Scientist: What surface of the target does this antibody Fv cover?

Colleague: A mostly helical patch, with adjoining loops, on baculoviral IAP repeat-containing protein 7-B-like from Lingula unguis. All structures and binding effects here are computed predictions, not experimental findings.

Scientist: The target sequence is: MRVEDFAVDALFAGPAYPQFTDICNRRATFGTWPLFLPELPDKLQAAGFFYTGFCDYVTCFYCGGQLRNWEDEGGSLTNVAWLEHARWVPRCPFLIAEKGQQFIDMVQSIYPPK

The starting binder is: VH: QVQLVQSGAEVKKPGASVKVSCKASGYTFTHYDISWVRQAPGQGLEWMGVIDSGGGTNYAQKLQGRVTMTTDTSTSTAYMELRSLRSDDTAVYYCARDNYIPLDVWGQGTTVTVSS VL: DIQMTQSPSSLSASVGDRVTITCRASEDVRKLLSWYQQKPGKAPKLLIYAIDRLQTGVPSRFSGSGSGTDFTLTISSLQPEDFATYYCQQNFNRVTFGQGTKLEIK

Structure prediction before any mutation:
Amino acid sequence: MRVEDFAVDALFAGPAYPQFTDICNRRATFGTWPLFLPELPDKLQAAGFFYTGFCDYVTCFYCGGQLRNWEDEGGSLTNVAWLEHARWVPRCPFLIAEKGQQFIDMVQSIYPPK
Amino acid sequence: QVQLVQSGAEVKKPGASVKVSCKASGYTFTHYDISWVRQAPGQGLEWMGVIDSGGGTNYAQKLQGRVTMTTDTSTSTAYMELRSLRSDDTAVYYCARDNYIPLDVWGQGTTVTVSS
Amino acid sequence: DIQMTQSPSSLSASVGDRVTITCRASEDVRKLLSWYQQKPGKAPKLLIYAIDRLQTGVPSRFSGSGSGTDFTLTISSLQPEDFATYYCQQNFNRVTFGQGTKLEIK
Repeated sequence: MRVEDFAVDALFAGPAYPQFTDICNRRATFGTWPLFLPELPDKLQAAGFFYTGFCDYVTCFYCGGQLRNWEDEGGSLTNVAWLEHARWVPRCPFLIAEKGQQFIDMVQSIYPPK
Repeated sequence: QVQLVQSGAEVKKPGASVKVSCKASGYTFTHYDISWVRQAPGQGLEWMGVIDSGGGTNYAQKLQGRVTMTTDTSTSTAYMELRSLRSDDTAVYYCARDNYIPLDVWGQGTTVTVSS
Repeated sequence: DIQMTQSPSSLSASVGDRVTITCRASEDVRKLLSWYQQKPGKAPKLLIYAIDRLQTGVPSRFSGSGSGTDFTLTISSLQPEDFATYYCQQNFNRVTFGQGTKLEIK
């Protein structure tokens, strides 16, 4: 298992980090992203994540879910950020709004968390 | 009624370019990617590449440098342009809805014929 | 690139037969393996995704199995409408199709 969720206390009354609702503000946090996965930041910011500045830890602006241990598994990177978002925090309202419940259910069925 | 409707057949000369459109309906366009797949006469399926709604692309290595994929989210339309056409680019070109896991809905196909 | 090799390239069978088509990947594709059916002049149709998950509207006589690099599509009792070409597909690293298996009436 490559990507892990630290801990999420899901609070769905609104975004946990409202300052990162704007994707441009999320994009700005990736300036110090580790070079070992240089193609990933564009996917991460689109999937609601901003970079915490520590290792490869990213946090979703809405659900507050924090994911780490990103790896190159040789797969398509087009959906990897959304796949892991759906895998670890399937009830995130941002995720549901952007990808729909059908995608989330499929990911949960195929790639359940550990 | 999830549906992908492609532009009509094209006849081209070698060296020209072709641009095929794929209009999506019946679903939230930005929830899915669009893959392009072609099939030469009597041959199997060949994946050409994928584009997400934000414009991110991943192209088949064989076609890198000759293919460009774009989307227009305001019209729910994907486009595939293939440049420097050769006779072996003669094929039916399909768009398909891509959700990282399956290609679950396909367009009707667009026949592109490249001949002198 | 991950190579997908189907076997056999073609086969003849009778209505009612049990048919098995295999697909081998050159590297582990996890669960990202799908099967498609294509009839002449038509777009491919998704049958099975994630190795063994049946797409909505696909008859239960179709099933998939396997893991990692070796996969099988089975048709338990062949029907007249099942004569077609079948493709496996991985989407773990880019997308690659097998070369196809043509299933013909005997």

Numbering is sequential along each chain, and binder residues are marked heavy or light. Does heavy N58D + light L32Y gain or lose affinity?

Colleague: It gains predicted affinity and becomes the parent, the base for further mutations. In CDR-L1, leucine only grazes target Y111, whereas the larger tyrosine packs against target L83 and Y111. Heavy D58, in CDR-H2, just brushes target T78. The aromatic packing plausibly helps, but neither mutation is tested alone.

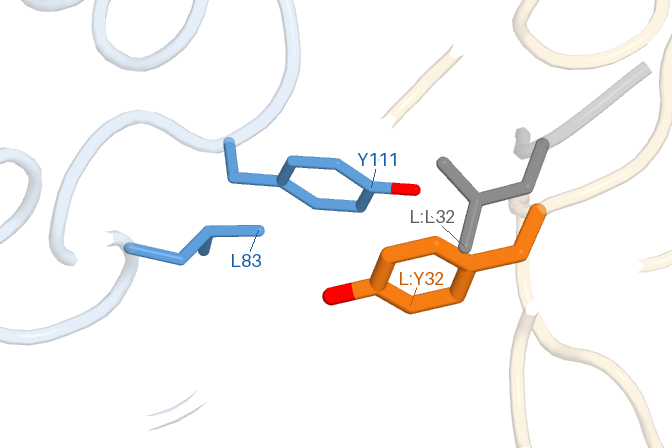
Light L32Y beside target L83 and Y111, with the old side chain gray, the new one orange and target residues blue. Dashes in these pictures mark polar contacts in a single prediction; only those that persist from model to model count as bonds in the text.

Scientist: How does light Y49D+R94F alter recognition?

Colleague: Predicted recognition worsens, so the parent stays. The framework tyrosine rests on target I110, a hydrophobic contact that aspartate loses, and light R53 loses its hydrogen bonds to target S109. The CDR-L3 phenylalanine only skims target S76, and gains elsewhere do not compensate.

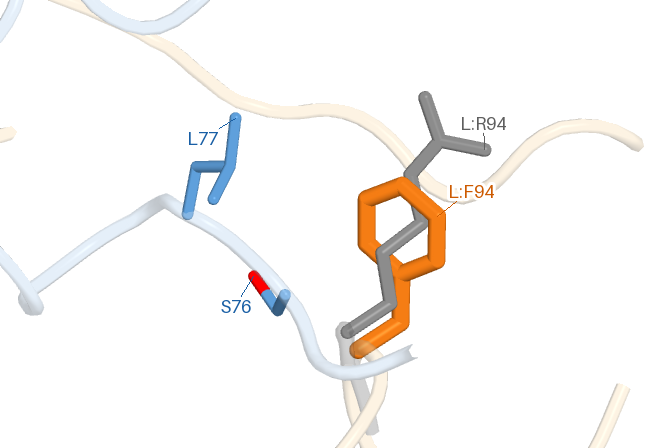
Light R94F with target S76 and L77.

Scientist: What would you expect from heavy Y100E?

Colleague: Expect much weaker binding, likely. This CDR-H3 tyrosine lies against target N79, L83 and F103, with a backbone hydrogen bond to N79. With glutamate, no reliable binding arrangement emerges. This particular parent may depend on the ring's packing.

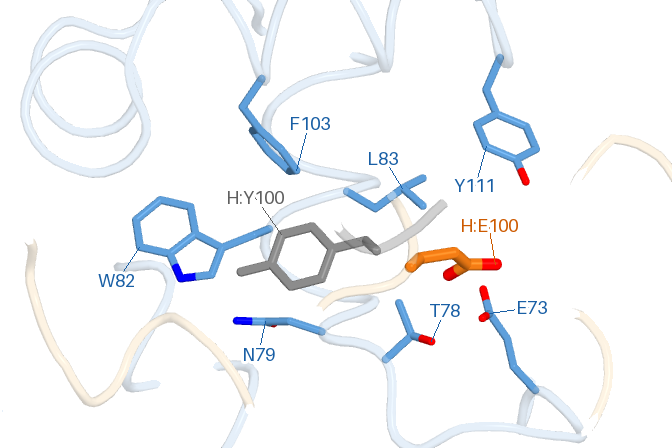
Heavy Y100E among target N79, W82, L83 and F103.

Scientist: Which way does binding move with heavy Y32K?

Colleague: Sharply downward, in the prediction. The CDR-H1 tyrosine hydrogen-bonds to target Q102, while the lysine design cannot be placed with confidence. A flexible cation may be a poor substitute for the ring, but there are no new contacts to judge by.

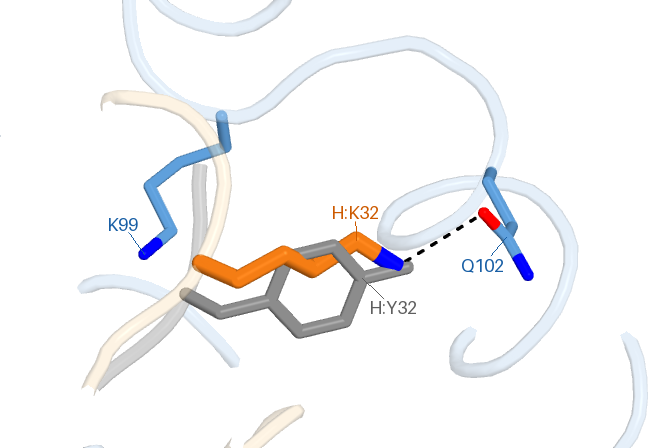
Heavy Y32K with target K99 and Q102.

Scientist: What does heavy Y100L do to the interaction?

Colleague: It loosens the modelled interaction. Leucine keeps target L83 and F103 and adds M106, V107 and Y111, but gives up N79. Heavy I101 and light A50 also come off target I110. Extra hydrophobic contact here apparently cannot repay those losses.

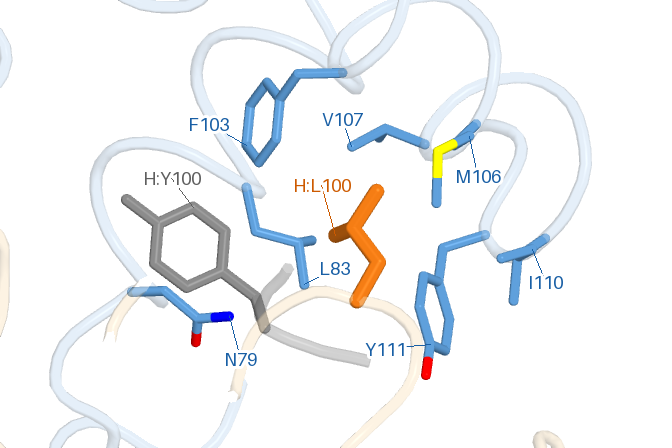
Heavy Y100L among target N79, L83, F103 and M106.

Scientist: Does heavy H31I + light R30N+F92H gain or lose affinity?

Colleague: It loses predicted affinity. In CDR-H1, isoleucine keeps the backbone hydrogen bond to target K99 but drops G100. In CDR-L1, asparagine forfeits the salt bridge to target E73. In CDR-L3, histidine only grazes target E73 and G74, where phenylalanine packs. Any of these could contribute.

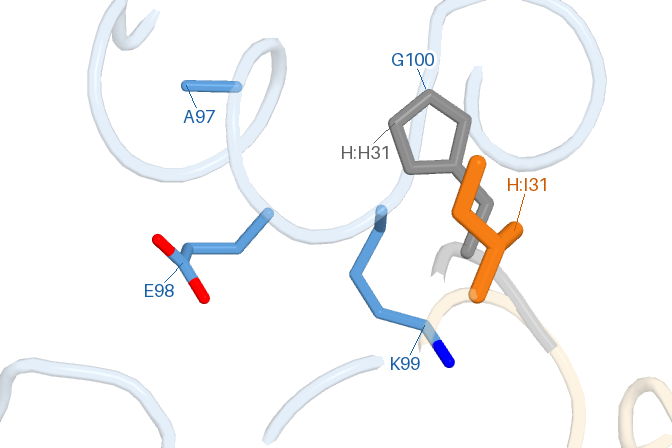
Heavy H31I with target A97, E98, K99 and G100.

Scientist: How does heavy R97K + light Y32T affect recognition?

Colleague: Predicted recognition worsens greatly, leaving no dependable complex. Heavy R97, in CDR-H3, has no stable target contact, whereas light Y32 covers target L83 and Y111. Threonine may be too short, or the arginine may support its loop; this design cannot separate the two.

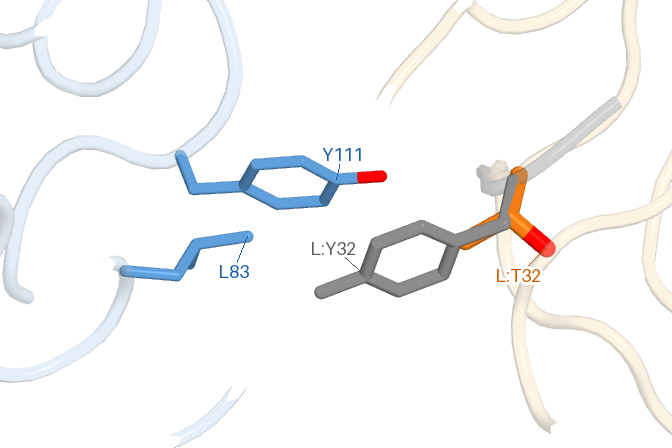
Light Y32T, laid onto the parent's pose, with target L83 and Y111.

Scientist: What should I expect from light Y32M?

Colleague: Expect roughly unchanged binding, so tyrosine stays. Methionine holds target Y111 but lets go of L83, and heavy I101 loses target Y111. A long hydrophobic side chain seems able to stand in for the ring.

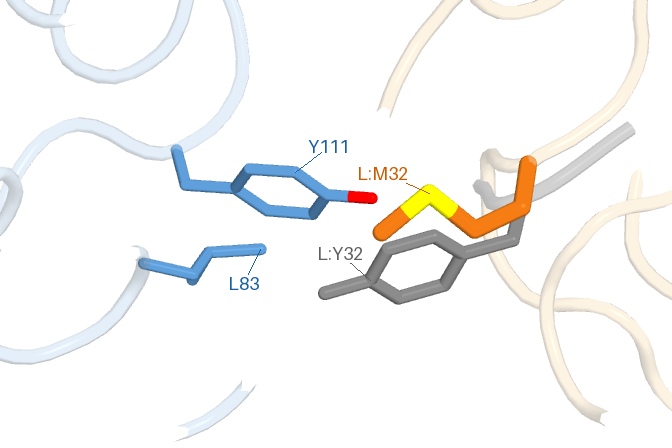
Light Y32M with target L83 and Y111.

Scientist: In which direction does light R30S take binding?

Colleague: Downward: predicted binding deteriorates. Short, neutral serine loses the salt bridge to target E73, and heavy I101 slips off target Y111. As a lone mutation, it suggests that this charge pair is worth keeping.

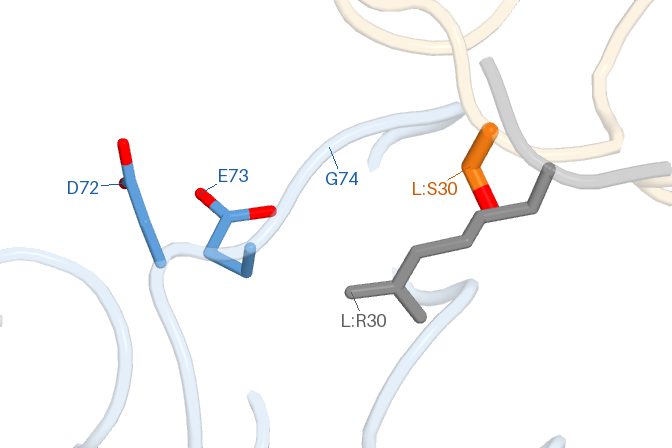
Light R30S with target D72, E73 and G74.

Scientist: What happens to the interaction with heavy P102K?

Colleague: It is predicted to tighten, and this becomes the parent. The CDR-H3 proline hardly reaches target M106, while lysine packs against it, presumably through its long hydrocarbon stem. Removing proline may also relax the loop. Light R53 gains packing on target S109, though heavy Y32 loses its bond to target Q102.

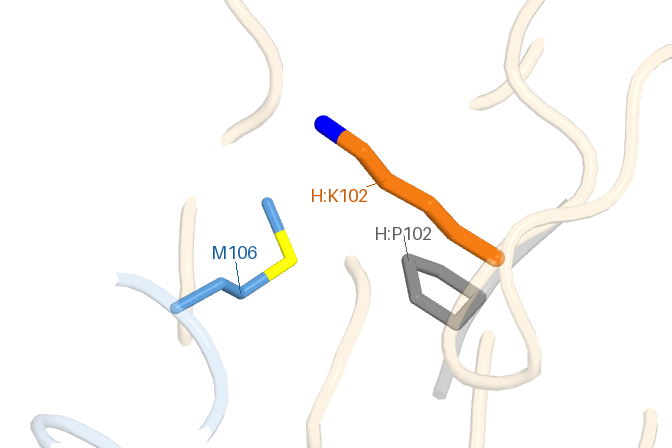
Heavy P102K with target M106.

Scientist: On this parent, does heavy Y100E gain or lose affinity?

Colleague: Neither; predicted affinity is about conserved, and the parent stays. Glutamate retains target N79 and W82 but loses L83, K99 and F103. Light N91 gains a backbone hydrogen bond to target N79, and light R94 a salt bridge to target E39, perhaps compensating. Only heavy P102K distinguishes this from the earlier glutamate design, so the surrounding loop appears to matter.

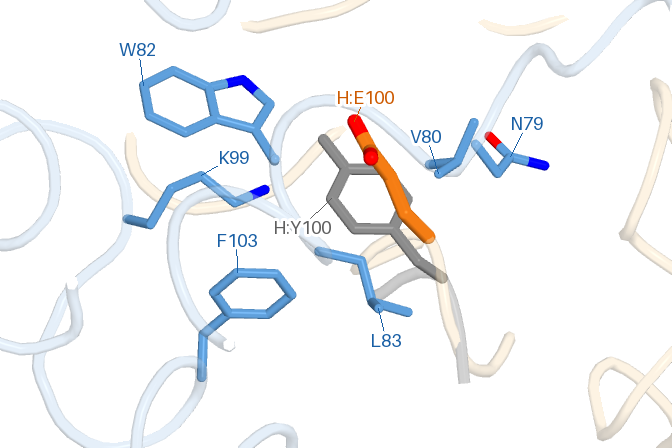
Heavy Y100E among target N79, W82, L83, K99 and F103.

Scientist: How does light R53K change recognition?

Colleague: Modelled recognition worsens. This CDR-L2 arginine hydrogen-bonds to both backbone and side chain of target S109 and leans on I110. Lysine makes no lasting contact. The charge is unchanged, so arginine's branched, hydrogen-bonding tip is probably what counts.

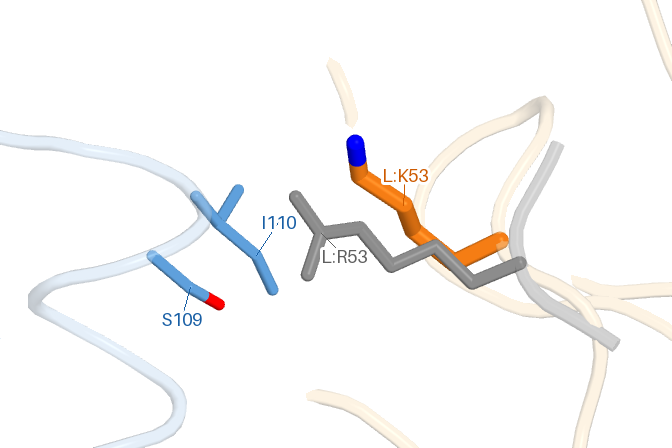
Light R53K with target S109 and I110.

Scientist: What would you expect of heavy H31P+I101F + light R53P?

Colleague: Expect far weaker binding, with no trustworthy placement. In the parent, heavy H31 bonds to the backbone of target A97, heavy I101 in CDR-H3 sits on target M106 and I110, and light R53 holds target S109. Proline cannot donate those hydrogen bonds and phenylalanine may crowd the helix, but the cause is unresolved.

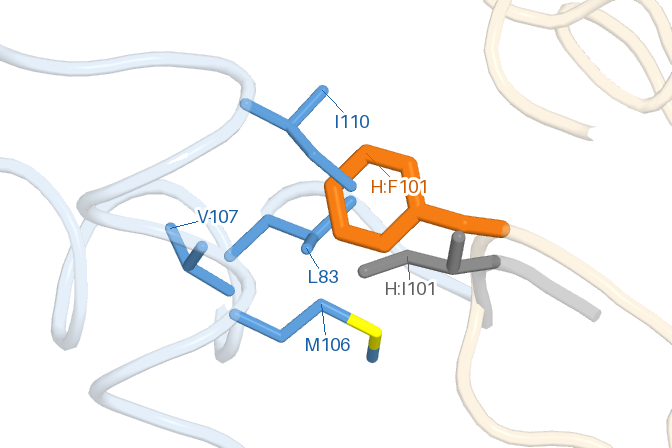
Heavy I101F among target L83, M106, V107 and I110.

Scientist: Which way does binding go with heavy G56S + light R53K?

Colleague: Downward, as predicted against the parent. In CDR-H2, serine adds a hydrogen bond to target K43 where glycine has no stable contact, but the lysine merely brushes target S109. The new bond apparently does not make up for the arginine.

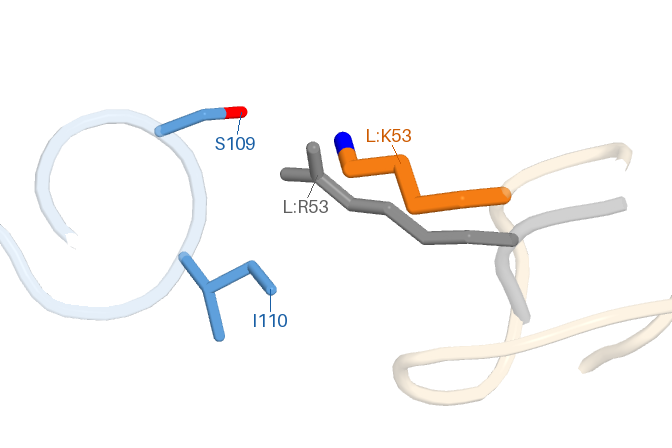
Light R53K beside target S109 and I110.

Scientist: What does heavy N99L do to the interaction?

Colleague: It loosens the computed interaction. This CDR-H3 leucine packs against target F103 and M106, which asparagine only skims. Heavy Y32 regains target Q102, while light R53 loses packing on target S109. The contacts do not readily explain the decline.

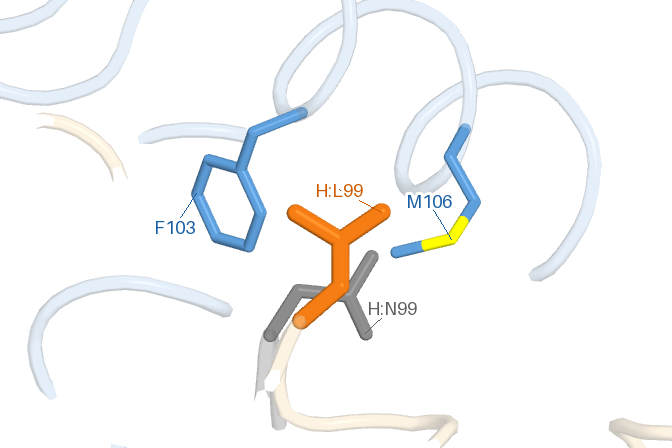
Heavy N99L with target F103 and M106.

Scientist: Does light A50Q+N93Y gain or lose affinity?

Colleague: It loses a great deal of predicted affinity. In CDR-L2, glutamine keeps target I110 and adds a hydrogen bond to Y111. In CDR-L3, tyrosine trades packing on target S76 for glancing contacts. Light Y32 loses target L83, and light R53 part of its hold on target S109, suggesting that added bulk displaces neighbours.

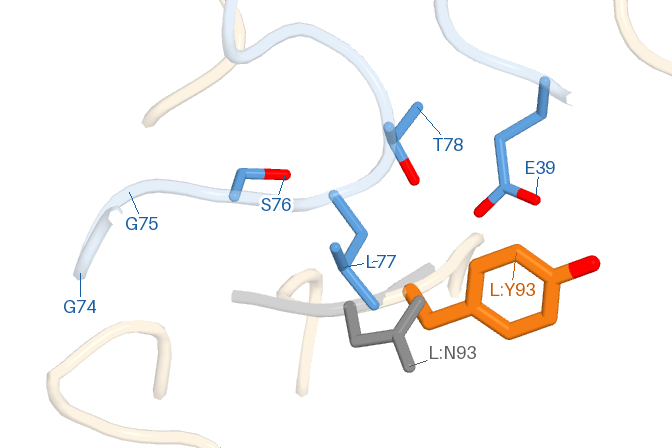
Light N93Y with target E39, S76, L77 and T78.

Scientist: How does heavy Y100V + light Y32F alter recognition?

Colleague: Predicted recognition becomes much worse. Valine keeps target N79, L83 and F103 but loses W82 and K99, although heavy D33 picks up a salt bridge to that lysine. Phenylalanine keeps target L83 but loses Y111. Shorter reach and missing hydroxyls may both contribute.

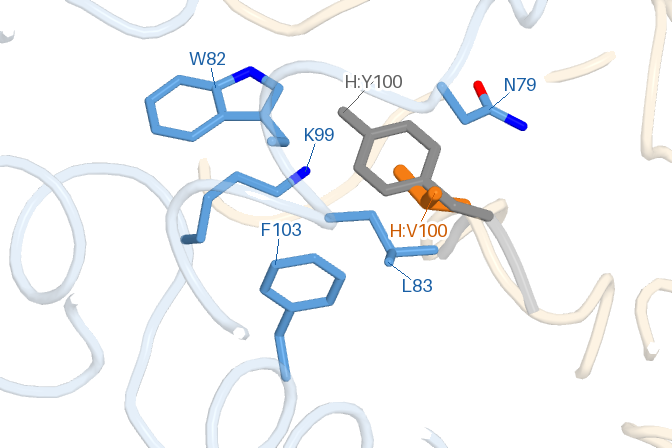
Heavy Y100V among target N79, W82, L83, K99 and F103.

Scientist: What would you expect from heavy D52Y+Y100E + light R94L?

Colleague: Expect stronger binding, probably, and this becomes the parent. Glutamate gives up target L83 and F103 but keeps N79 and W82, making a backbone hydrogen bond to N79 and a salt bridge to K99. Heavy Y52, in CDR-H2, newly grazes target K43, T78 and N79, while light L94, like the arginine, just brushes target T78. Heavy D58 pairs with target K43, and heavy Y32 regains target Q102. Better charge pairing is a plausible reason, though the credit belongs to the combination.

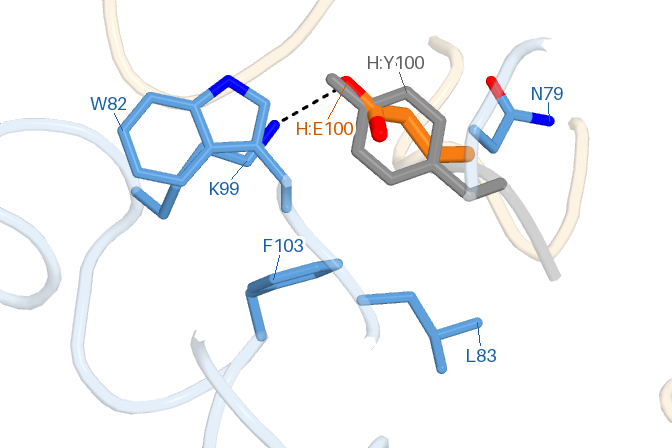
Heavy Y100E with target N79, W82, L83, K99 and F103.

Scientist: Which design is best overall?

Colleague: That one, carrying heavy D52Y+N58D+Y100E+P102K + light L32Y+R94L. Its predicted binding is far better than the starting design's, with moderate confidence in the interface.

Its sequence is: VH: QVQLVQSGAEVKKPGASVKVSCKASGYTFTHYDISWVRQAPGQGLEWMGVIYSGGGTDYAQKLQGRVTMTTDTSTSTAYMELRSLRSDDTAVYYCARDNEIKLDVWGQGTTVTVSS VL: DIQMTQSPSSLSASVGDRVTITCRASEDVRKYLSWYQQKPGKAPKLLIYAIDRLQTGVPSRFSGSGSGTDFTLTISSLQPEDFATYYCQQNFNLVTFGQGTKLEIK

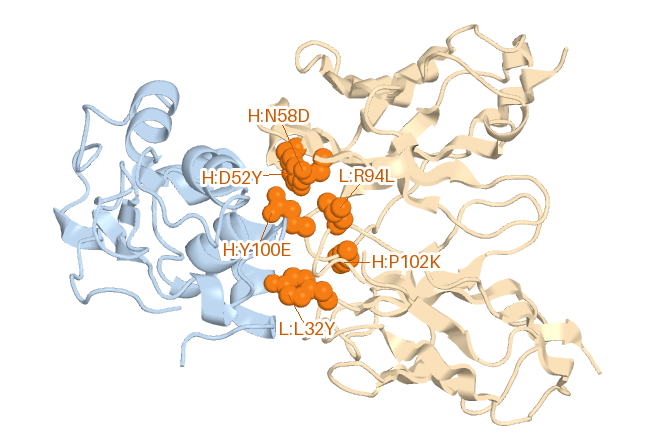
The whole final complex, with the target pale blue, the binder pale orange and side chains that differ from the start as orange spheres.

Scientist: So what does this target want from a binder?

Colleague: The predictions favor nonpolar packing over target M106 and I110, supplied by heavy I101 and K102 and light Y49 and A50. Near target L83 and Y111, they favor tyrosine or methionine at light 32.

Around that patch they favor specific polar partners: arginine at light 53 for target S109, arginine at light 30 for target E73, and tyrosine at heavy 32 near target Q102. Heavy 100 suits tyrosine, or glutamate in designs carrying heavy K102; the best combination pairs heavy E100 and D58 with target K99 and K43.

They disfavor leucine at heavy 99 or 100, lysine at heavy 32 or light 53, and enlarging light 50 and 93 together. Be wary of a new contact that costs the existing hold on target S109 and I110.